Side-chain requirements of a minibinder against the exodeoxyribonuclease 7 small subunit

The target is the small subunit of exodeoxyribonuclease 7 from the Cyanobacteriota/Melainabacteria group, or possibly one domain of it.

Target sequence: MAKASEKPTFTEASNALEDTLNRLKSGNTPLEESLELFEQGVAHLKVCQSLLNGAKGKVEALVKTLGDDGQFVTEAFDEDA

The site lies along the target's helices and a connecting loop. It combines nonpolar residues, including Leu17, Leu21, Leu31, Phe38 and Leu45, with polar and charged ones such as Glu18, Lys25, Glu32, Ser34, Glu39 and Gln49. The starting design, a 92-residue minibinder, meets it mainly through helices 1 and 2.

Starting sequence: DEKLENLMKELVDVVKEQVRRFLEEAPYGDPRQIKKMVKQAKKDTRKLMKIVESEEEPTEEEQEILEELEEILEELEEMEEELEEIERRRRS

All structures and binding effects described here come from computation, not measurement. Each step mutates the binder and is compared with the reference, the best design up to that point.

1. L7W underperforms the starting design in silico and is not kept. Binder Leu7, in helix 1, rests against target Leu17, Glu18 and Leu21. The tryptophan variant cannot be placed reliably, so no new contacts are available to explain the result.

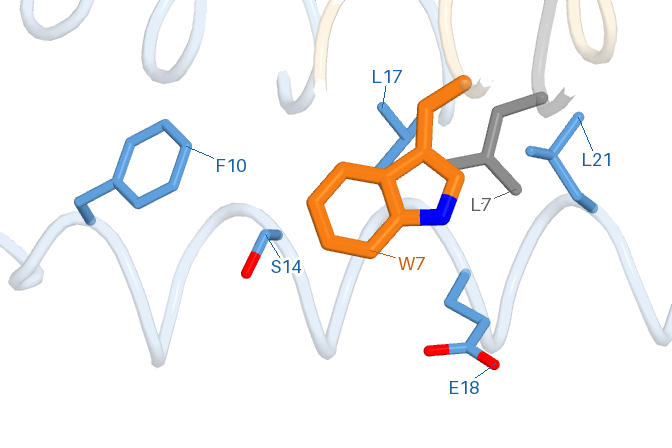
L7W near target Phe10, Ser14, Leu17, Glu18 and Leu21, with the old side chain gray, the new one orange and target residues blue. Dashes in these pictures mark polar contacts in a single prediction; a bond that most other predictions lack is treated as absent in the text.

2. With Q18N, predicted affinity decreases, and the reference stands. Binder Gln18, in helix 1, hydrogen-bonds to the backbone of target Ser34. The variant's binding mode is uncertain, but asparagine may be too short to reach that backbone and too polar to compensate by packing.

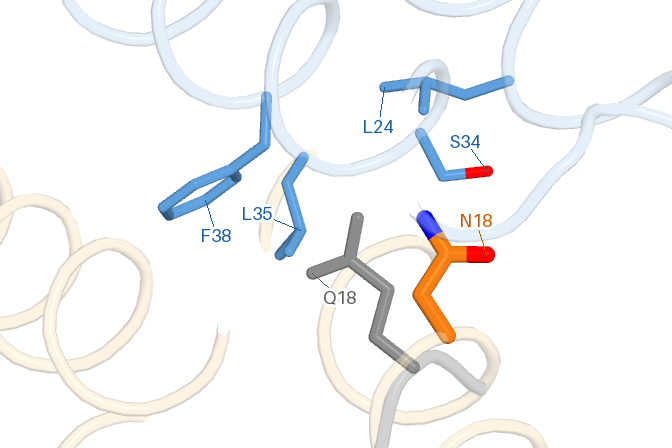
Q18N beside target Leu24, Ser34, Leu35 and Phe38.

3. E25V+K47R underperforms in silico and is discarded. Binder Glu25, in helix 1, lies against target Leu31, while binder Lys47, in helix 2, only grazes target Glu39 and Val42. No dependable complex emerges, and neither mutation can be singled out.

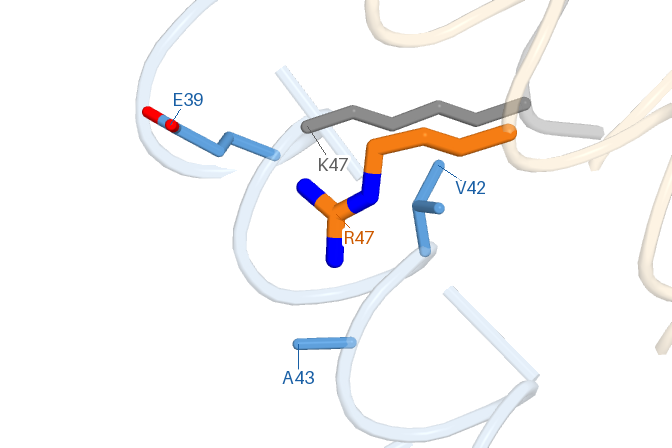
K47R with target Glu39, Val42 and Ala43.

4. Predicted affinity decreases with K3Y, which is dropped. Binder Lys3, early in helix 1, forms a hydrogen bond to target Ser14 and a salt bridge with target Glu18. Tyrosine cannot form that bridge, but without a trustworthy placement the cause of the decline remains open.

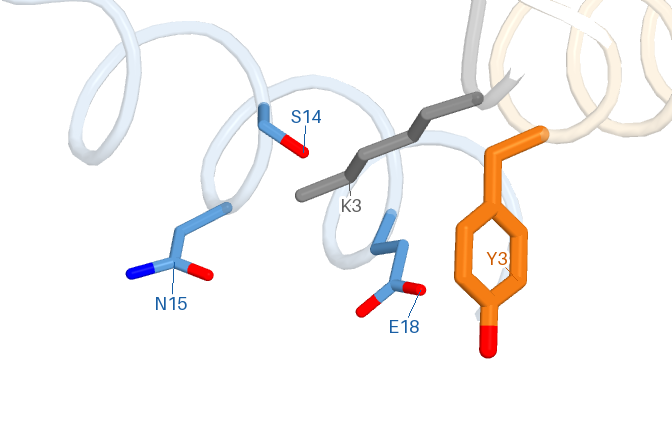
K3Y near target Ser14, Asn15 and Glu18.

5. Q33R outperforms the starting design in silico and becomes the reference. Binder Gln33, in helix 2, only brushes target Glu32, whereas arginine forms a salt bridge with it. The longer, positively charged side chain probably accounts for this single mutation's benefit.

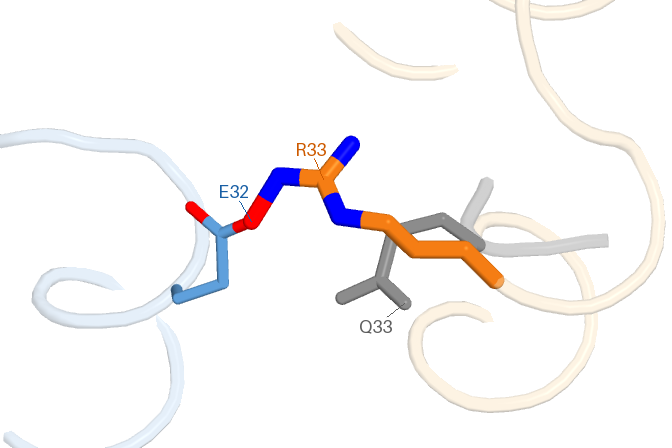
Q33R opposite target Glu32.

6. A41S+D44S increases predicted affinity, and both helix 2 mutations are carried forward. Binder Asp44 touches target Phe38 but places a negative charge close to target Glu39. Serine keeps the ring contact without that repulsion, a plausible source of the gain. Binder Ser41 remains marginal, like the alanine before it, and binder Leu48 gains contact with target Val42.

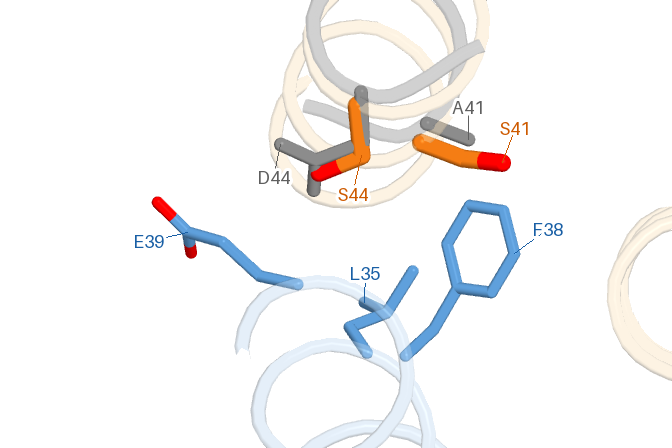
D44S and A41S with target Leu35, Phe38 and Glu39.

7. L11K+Q18M+R21Q underperforms by a wide margin in silico and is rejected. Binder Leu11 sits among target Leu17, Leu21, Phe38, Gly41 and Leu45, while binder Gln18 and Arg21 hydrogen-bond to target Ser34 and the Thr29 backbone, respectively. The variant finds no convincing position. Burying a lysine in this nonpolar patch is probably costly, although the other helix 1 mutations may contribute.

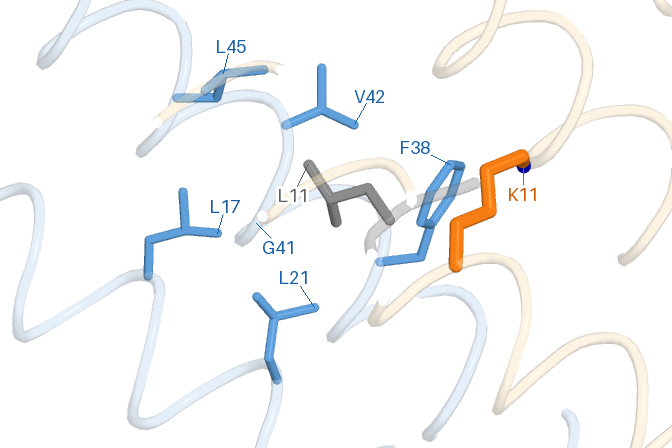
L11K, laid onto the earlier design's pose, among target Leu17, Leu21, Phe38, Gly41, Val42 and Leu45.

8. For L7W+E56P, predicted affinity increases, giving a new reference. Binder Trp7 retains contact with target Leu17 and Glu18, hydrogen-bonds to the latter, and extends to target Phe10, Ser14, Leu45 and Cys48. Binder Lys3 loses its salt bridge. In the binder's loop, Glu56 has no steady partner and Pro56 merely skims target Asn53. The broad indole contact is a likely contributor, but L7W alone underperforms in step 1, so its value seems to depend on the proline or the intervening mutations.

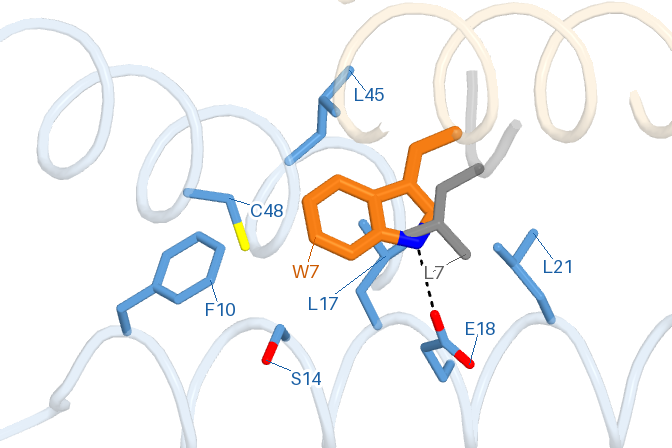
L7W amid target Phe10, Ser14, Leu17, Glu18, Leu21, Leu45 and Cys48.

9. L4N+F22W+R33N sharply decreases predicted affinity and is set aside. Binder Leu4, in helix 1, covers target Leu45, Gln49 and Leu52, a surface that asparagine scarcely engages. Binder Asn33 forfeits the salt bridge to target Glu32, and binder Trp22 touches target Leu31 just as phenylalanine does. The binder shifts, and its Trp7 leaves target Phe10. Losing both nonpolar packing and a charge pair may explain the size of the decline.

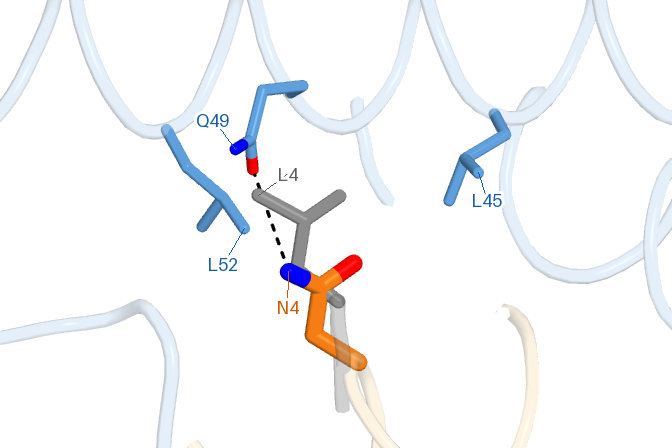
L4N against target Leu45, Gln49 and Leu52.

10. The reference outperforms L4F+W7L+I51L in silico and is retained. Binder Phe4 adds contact with target Cys48, but binder Leu7 keeps only target Ser14 and Leu17 from the tryptophan's wide footprint. In helix 2, binder Leu51 loses the isoleucine's contact with target Val42. The returning salt bridge between binder Lys3 and target Glu18 apparently does not offset the reduced packing.

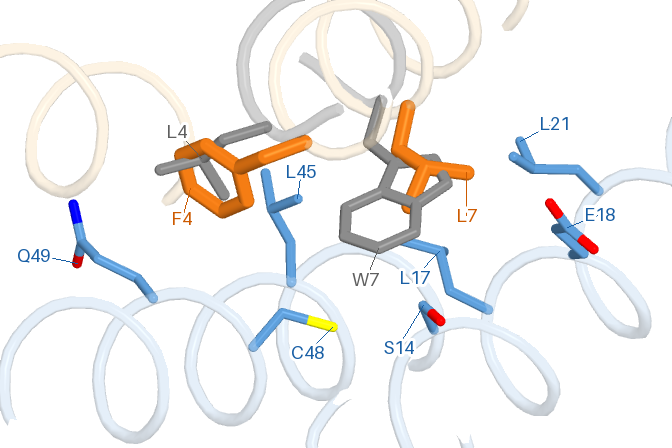
W7L and L4F with target Ser14, Leu17, Glu18, Leu21, Leu45, Cys48 and Gln49.

11. L11R+S41N brings a large decrease in predicted affinity and is not adopted. Binder Leu11 is enclosed by target Leu21, Phe38, Gly41, Val42 and Leu45, whereas binder Ser41 is peripheral. The variant has no well-defined bound position. Together with step 7, this suggests that the patch tolerates a positive charge poorly, though neither step isolates that mutation.

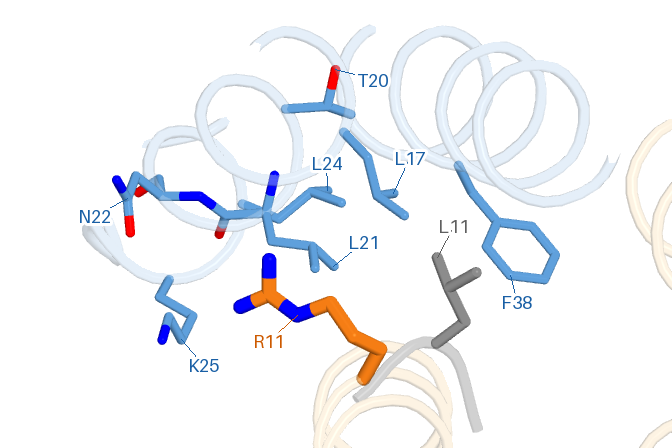
L11R, overlaid on the earlier design's pose, near target Leu17, Leu21, Leu24, Lys25 and Phe38.

12. V14Y underperforms in silico, so valine stays. Binder Val14, in helix 1, meets target Leu24 and Phe38. Tyrosine keeps both and hydrogen-bonds to target Ser34, but binder Gln18 loses a hydrogen bond to that serine and binder Leu48 leaves target Phe38. The large ring seems to gain its contact at its neighbors' expense.

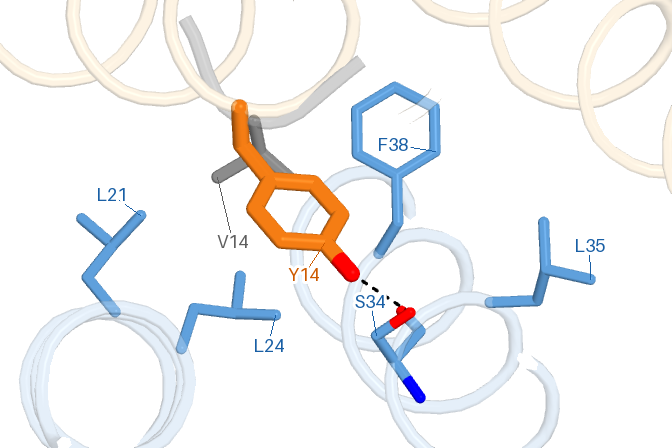
V14Y among target Leu21, Leu24, Ser34, Leu35 and Phe38.

13. Predicted affinity decreases steeply with W7N+S41F+S44V, leaving the reference in place. Binder Asn7 reaches only target Leu17 and Leu21. Binder Phe41 settles against target Leu35 and Phe38, and binder Val44 adds target Glu39, yet binder Leu11 loses target Phe38 and Leu45, and binder Gln18 its backbone hydrogen bond. Extra bulk on helix 2 appears unable to replace what helix 1 gives up.

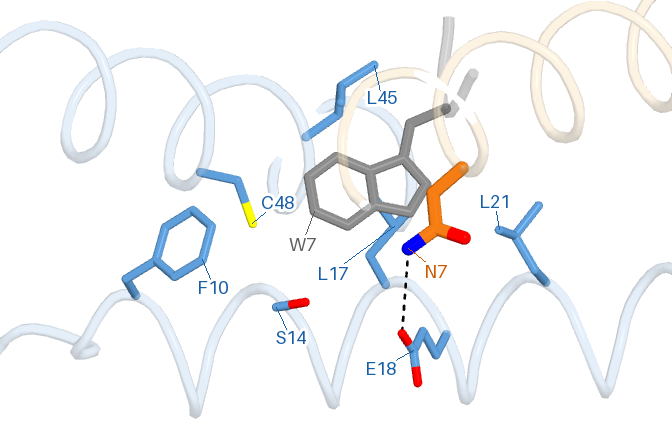
W7N with target Phe10, Ser14, Leu17, Glu18, Leu21, Leu45 and Cys48.

14. F22H+M37R underperforms heavily in silico and is abandoned. Binder Phe22, in helix 1, and Met37, in helix 2, both lean on target Leu31, with the methionine also reaching target Glu32 and Leu35. The variant's arrangement is unresolved. Polar replacements probably suit these leucines poorly, even with a glutamate nearby.

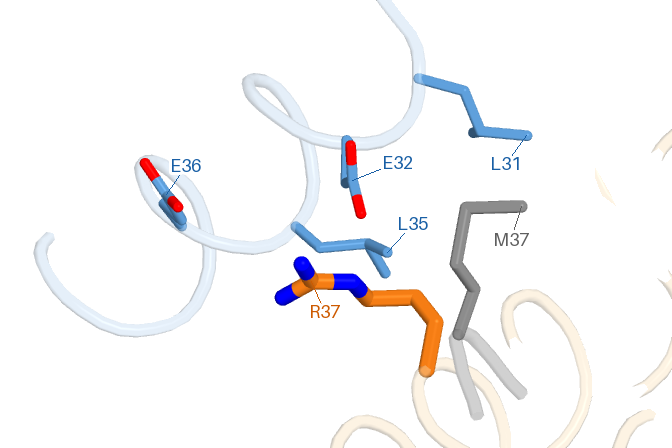
M37R, placed on the earlier design's pose, beside target Leu31, Glu32, Leu35 and Glu36.

15. K3M+L4M+K47V increases predicted affinity, and the variant takes over as the reference. Binder Lys3 by now has no steady partner, whereas methionine reaches target Phe10. Binder Met4 preserves the leucine's contacts, and binder Val47 fits against target Val42, which lysine only grazes. Exchanging two loosely engaged lysines for nonpolar contacts is the likeliest explanation.

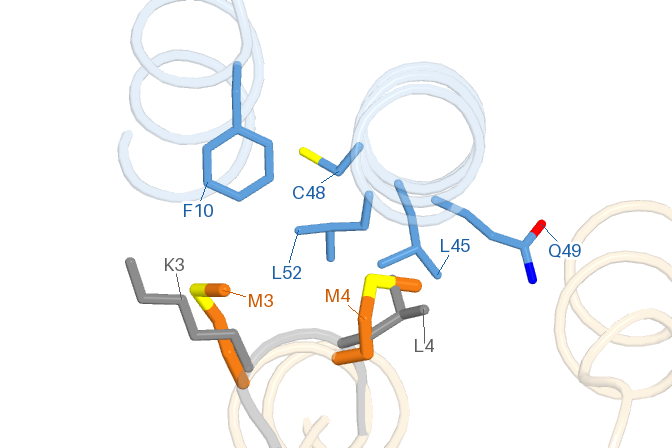
L4M and K3M near target Phe10, Leu45, Cys48, Gln49 and Leu52.

16. M4L+F22L+S54G leaves predicted affinity essentially unchanged and is not carried forward. Binder Leu4 loses target Leu45, binder Leu22 loses target Leu35, and binder Gly54, ending helix 2, lacks serine's hydrogen bond to target Gln49. Binder Gln18 trades target Phe38 for Leu31 and Leu35, which may partly compensate.

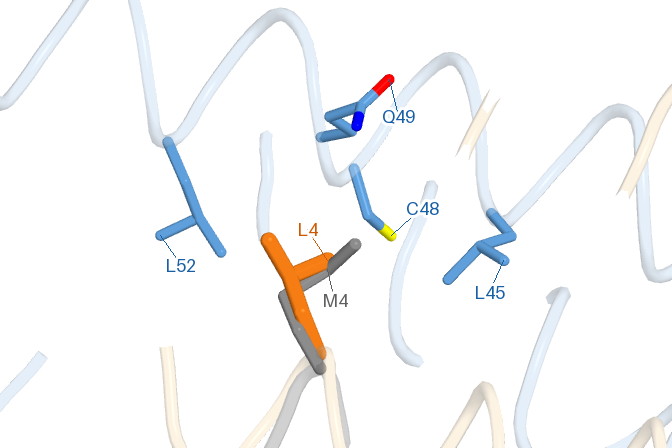
M4L beside target Leu45, Cys48, Gln49 and Leu52.

17. D1S+E10D+V15A outperforms the reference in silico and replaces it. At the binder's N-terminus, Ser1 gives up aspartate's salt bridge with target Lys56. In helix 1, binder Asp10 keeps glutamate's contact with target Leu21 and salt bridge to target Lys25, and now also lies against that lysine. Binder Ala15 touches target Phe38, as valine does. Shorter side chains may allow a closer fit, but the contacts do not clearly explain the gain.

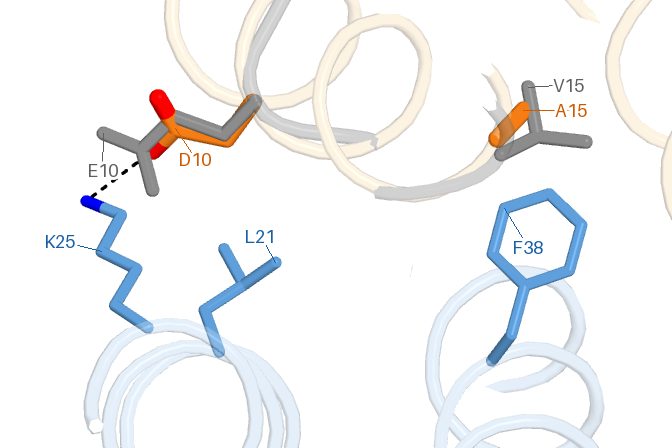
E10D and V15A with target Leu21, Lys25 and Phe38.

18. Q18L+S54G+P58Q performs on a par with the reference in silico and is not retained. Binder Leu18 replaces the hydrogen bond to the target Ser34 backbone with packing against target Ser34, Leu35 and Phe38, while binder Arg21 gains a hydrogen bond to that serine. Binder Gly54 again loses the bond to target Gln49, and binder loop position 58 has no steady contact either way. Gains and losses seem to cancel.

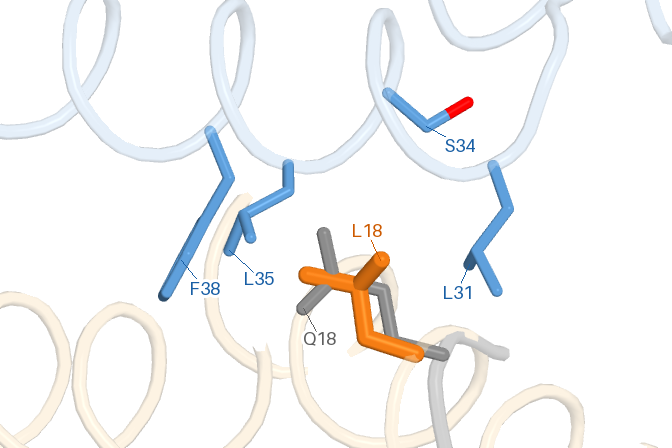
Q18L near target Leu31, Ser34, Leu35 and Phe38.

19. With Q18L+I72V, predicted affinity holds about level, and the reference stays. Binder position 72, in helix 3, has no lasting target contact with either residue. Binder Leu18 repeats the contacts of step 18, again suggesting that nonpolar packing, perhaps helped by binder Arg21, can substitute for glutamine's hydrogen bond.

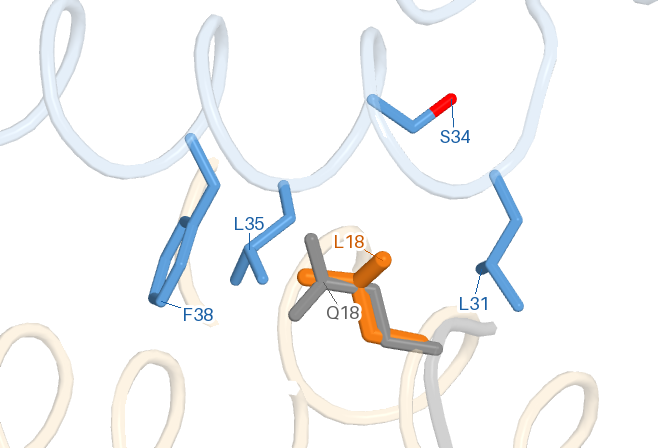
Q18L, from the variant containing I72V, with target Leu31, Ser34, Leu35 and Phe38.

The best design overall is that of step 17, carrying D1S+K3M+L4M+L7W+E10D+V15A+Q33R+A41S+D44S+K47V+E56P. It greatly outperforms the starting design in silico, and its interface is predicted with confidence.

Final sequence: SEMMENWMKDLVDVAKEQVRRFLEEAPYGDPRRIKKMVKQSKKSTRVLMKIVESEPEPTEEEQEILEELEEILEELEEMEEELEEIERRRRS

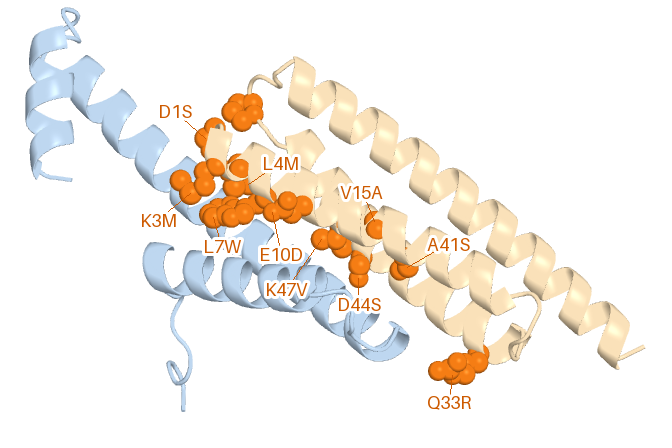
The final complex, with the target pale blue, the binder pale orange and side chains that differ from the start as orange spheres.

The predictions favor a largely nonpolar face on binder helix 1. Leu11 occupies the patch around target Leu21, Phe38 and Leu45, and Trp7, given the accompanying mutations, spans from target Phe10 to Cys48. Binder position 3 suits methionine, position 4 methionine or leucine, and positions 14 and 15 small nonpolar residues. Binder Phe22 and Met37 cover target Leu31 and Leu35, while Val47, Leu48 and Ile51 continue the packing along target Val42 and Leu45.

Around this core, the predictions favor arginine at binder position 33 opposite target Glu32, an acid at position 10 opposite target Lys25, and a small neutral residue at position 44 near target Glu39. Binder position 18 accepts glutamine or leucine. They disfavor asparagine at 18 and tyrosine at 3 or 14 and, on the less certain evidence of combined mutations, positive charge at 11 and polar replacements at 4, 7, 22 and 37.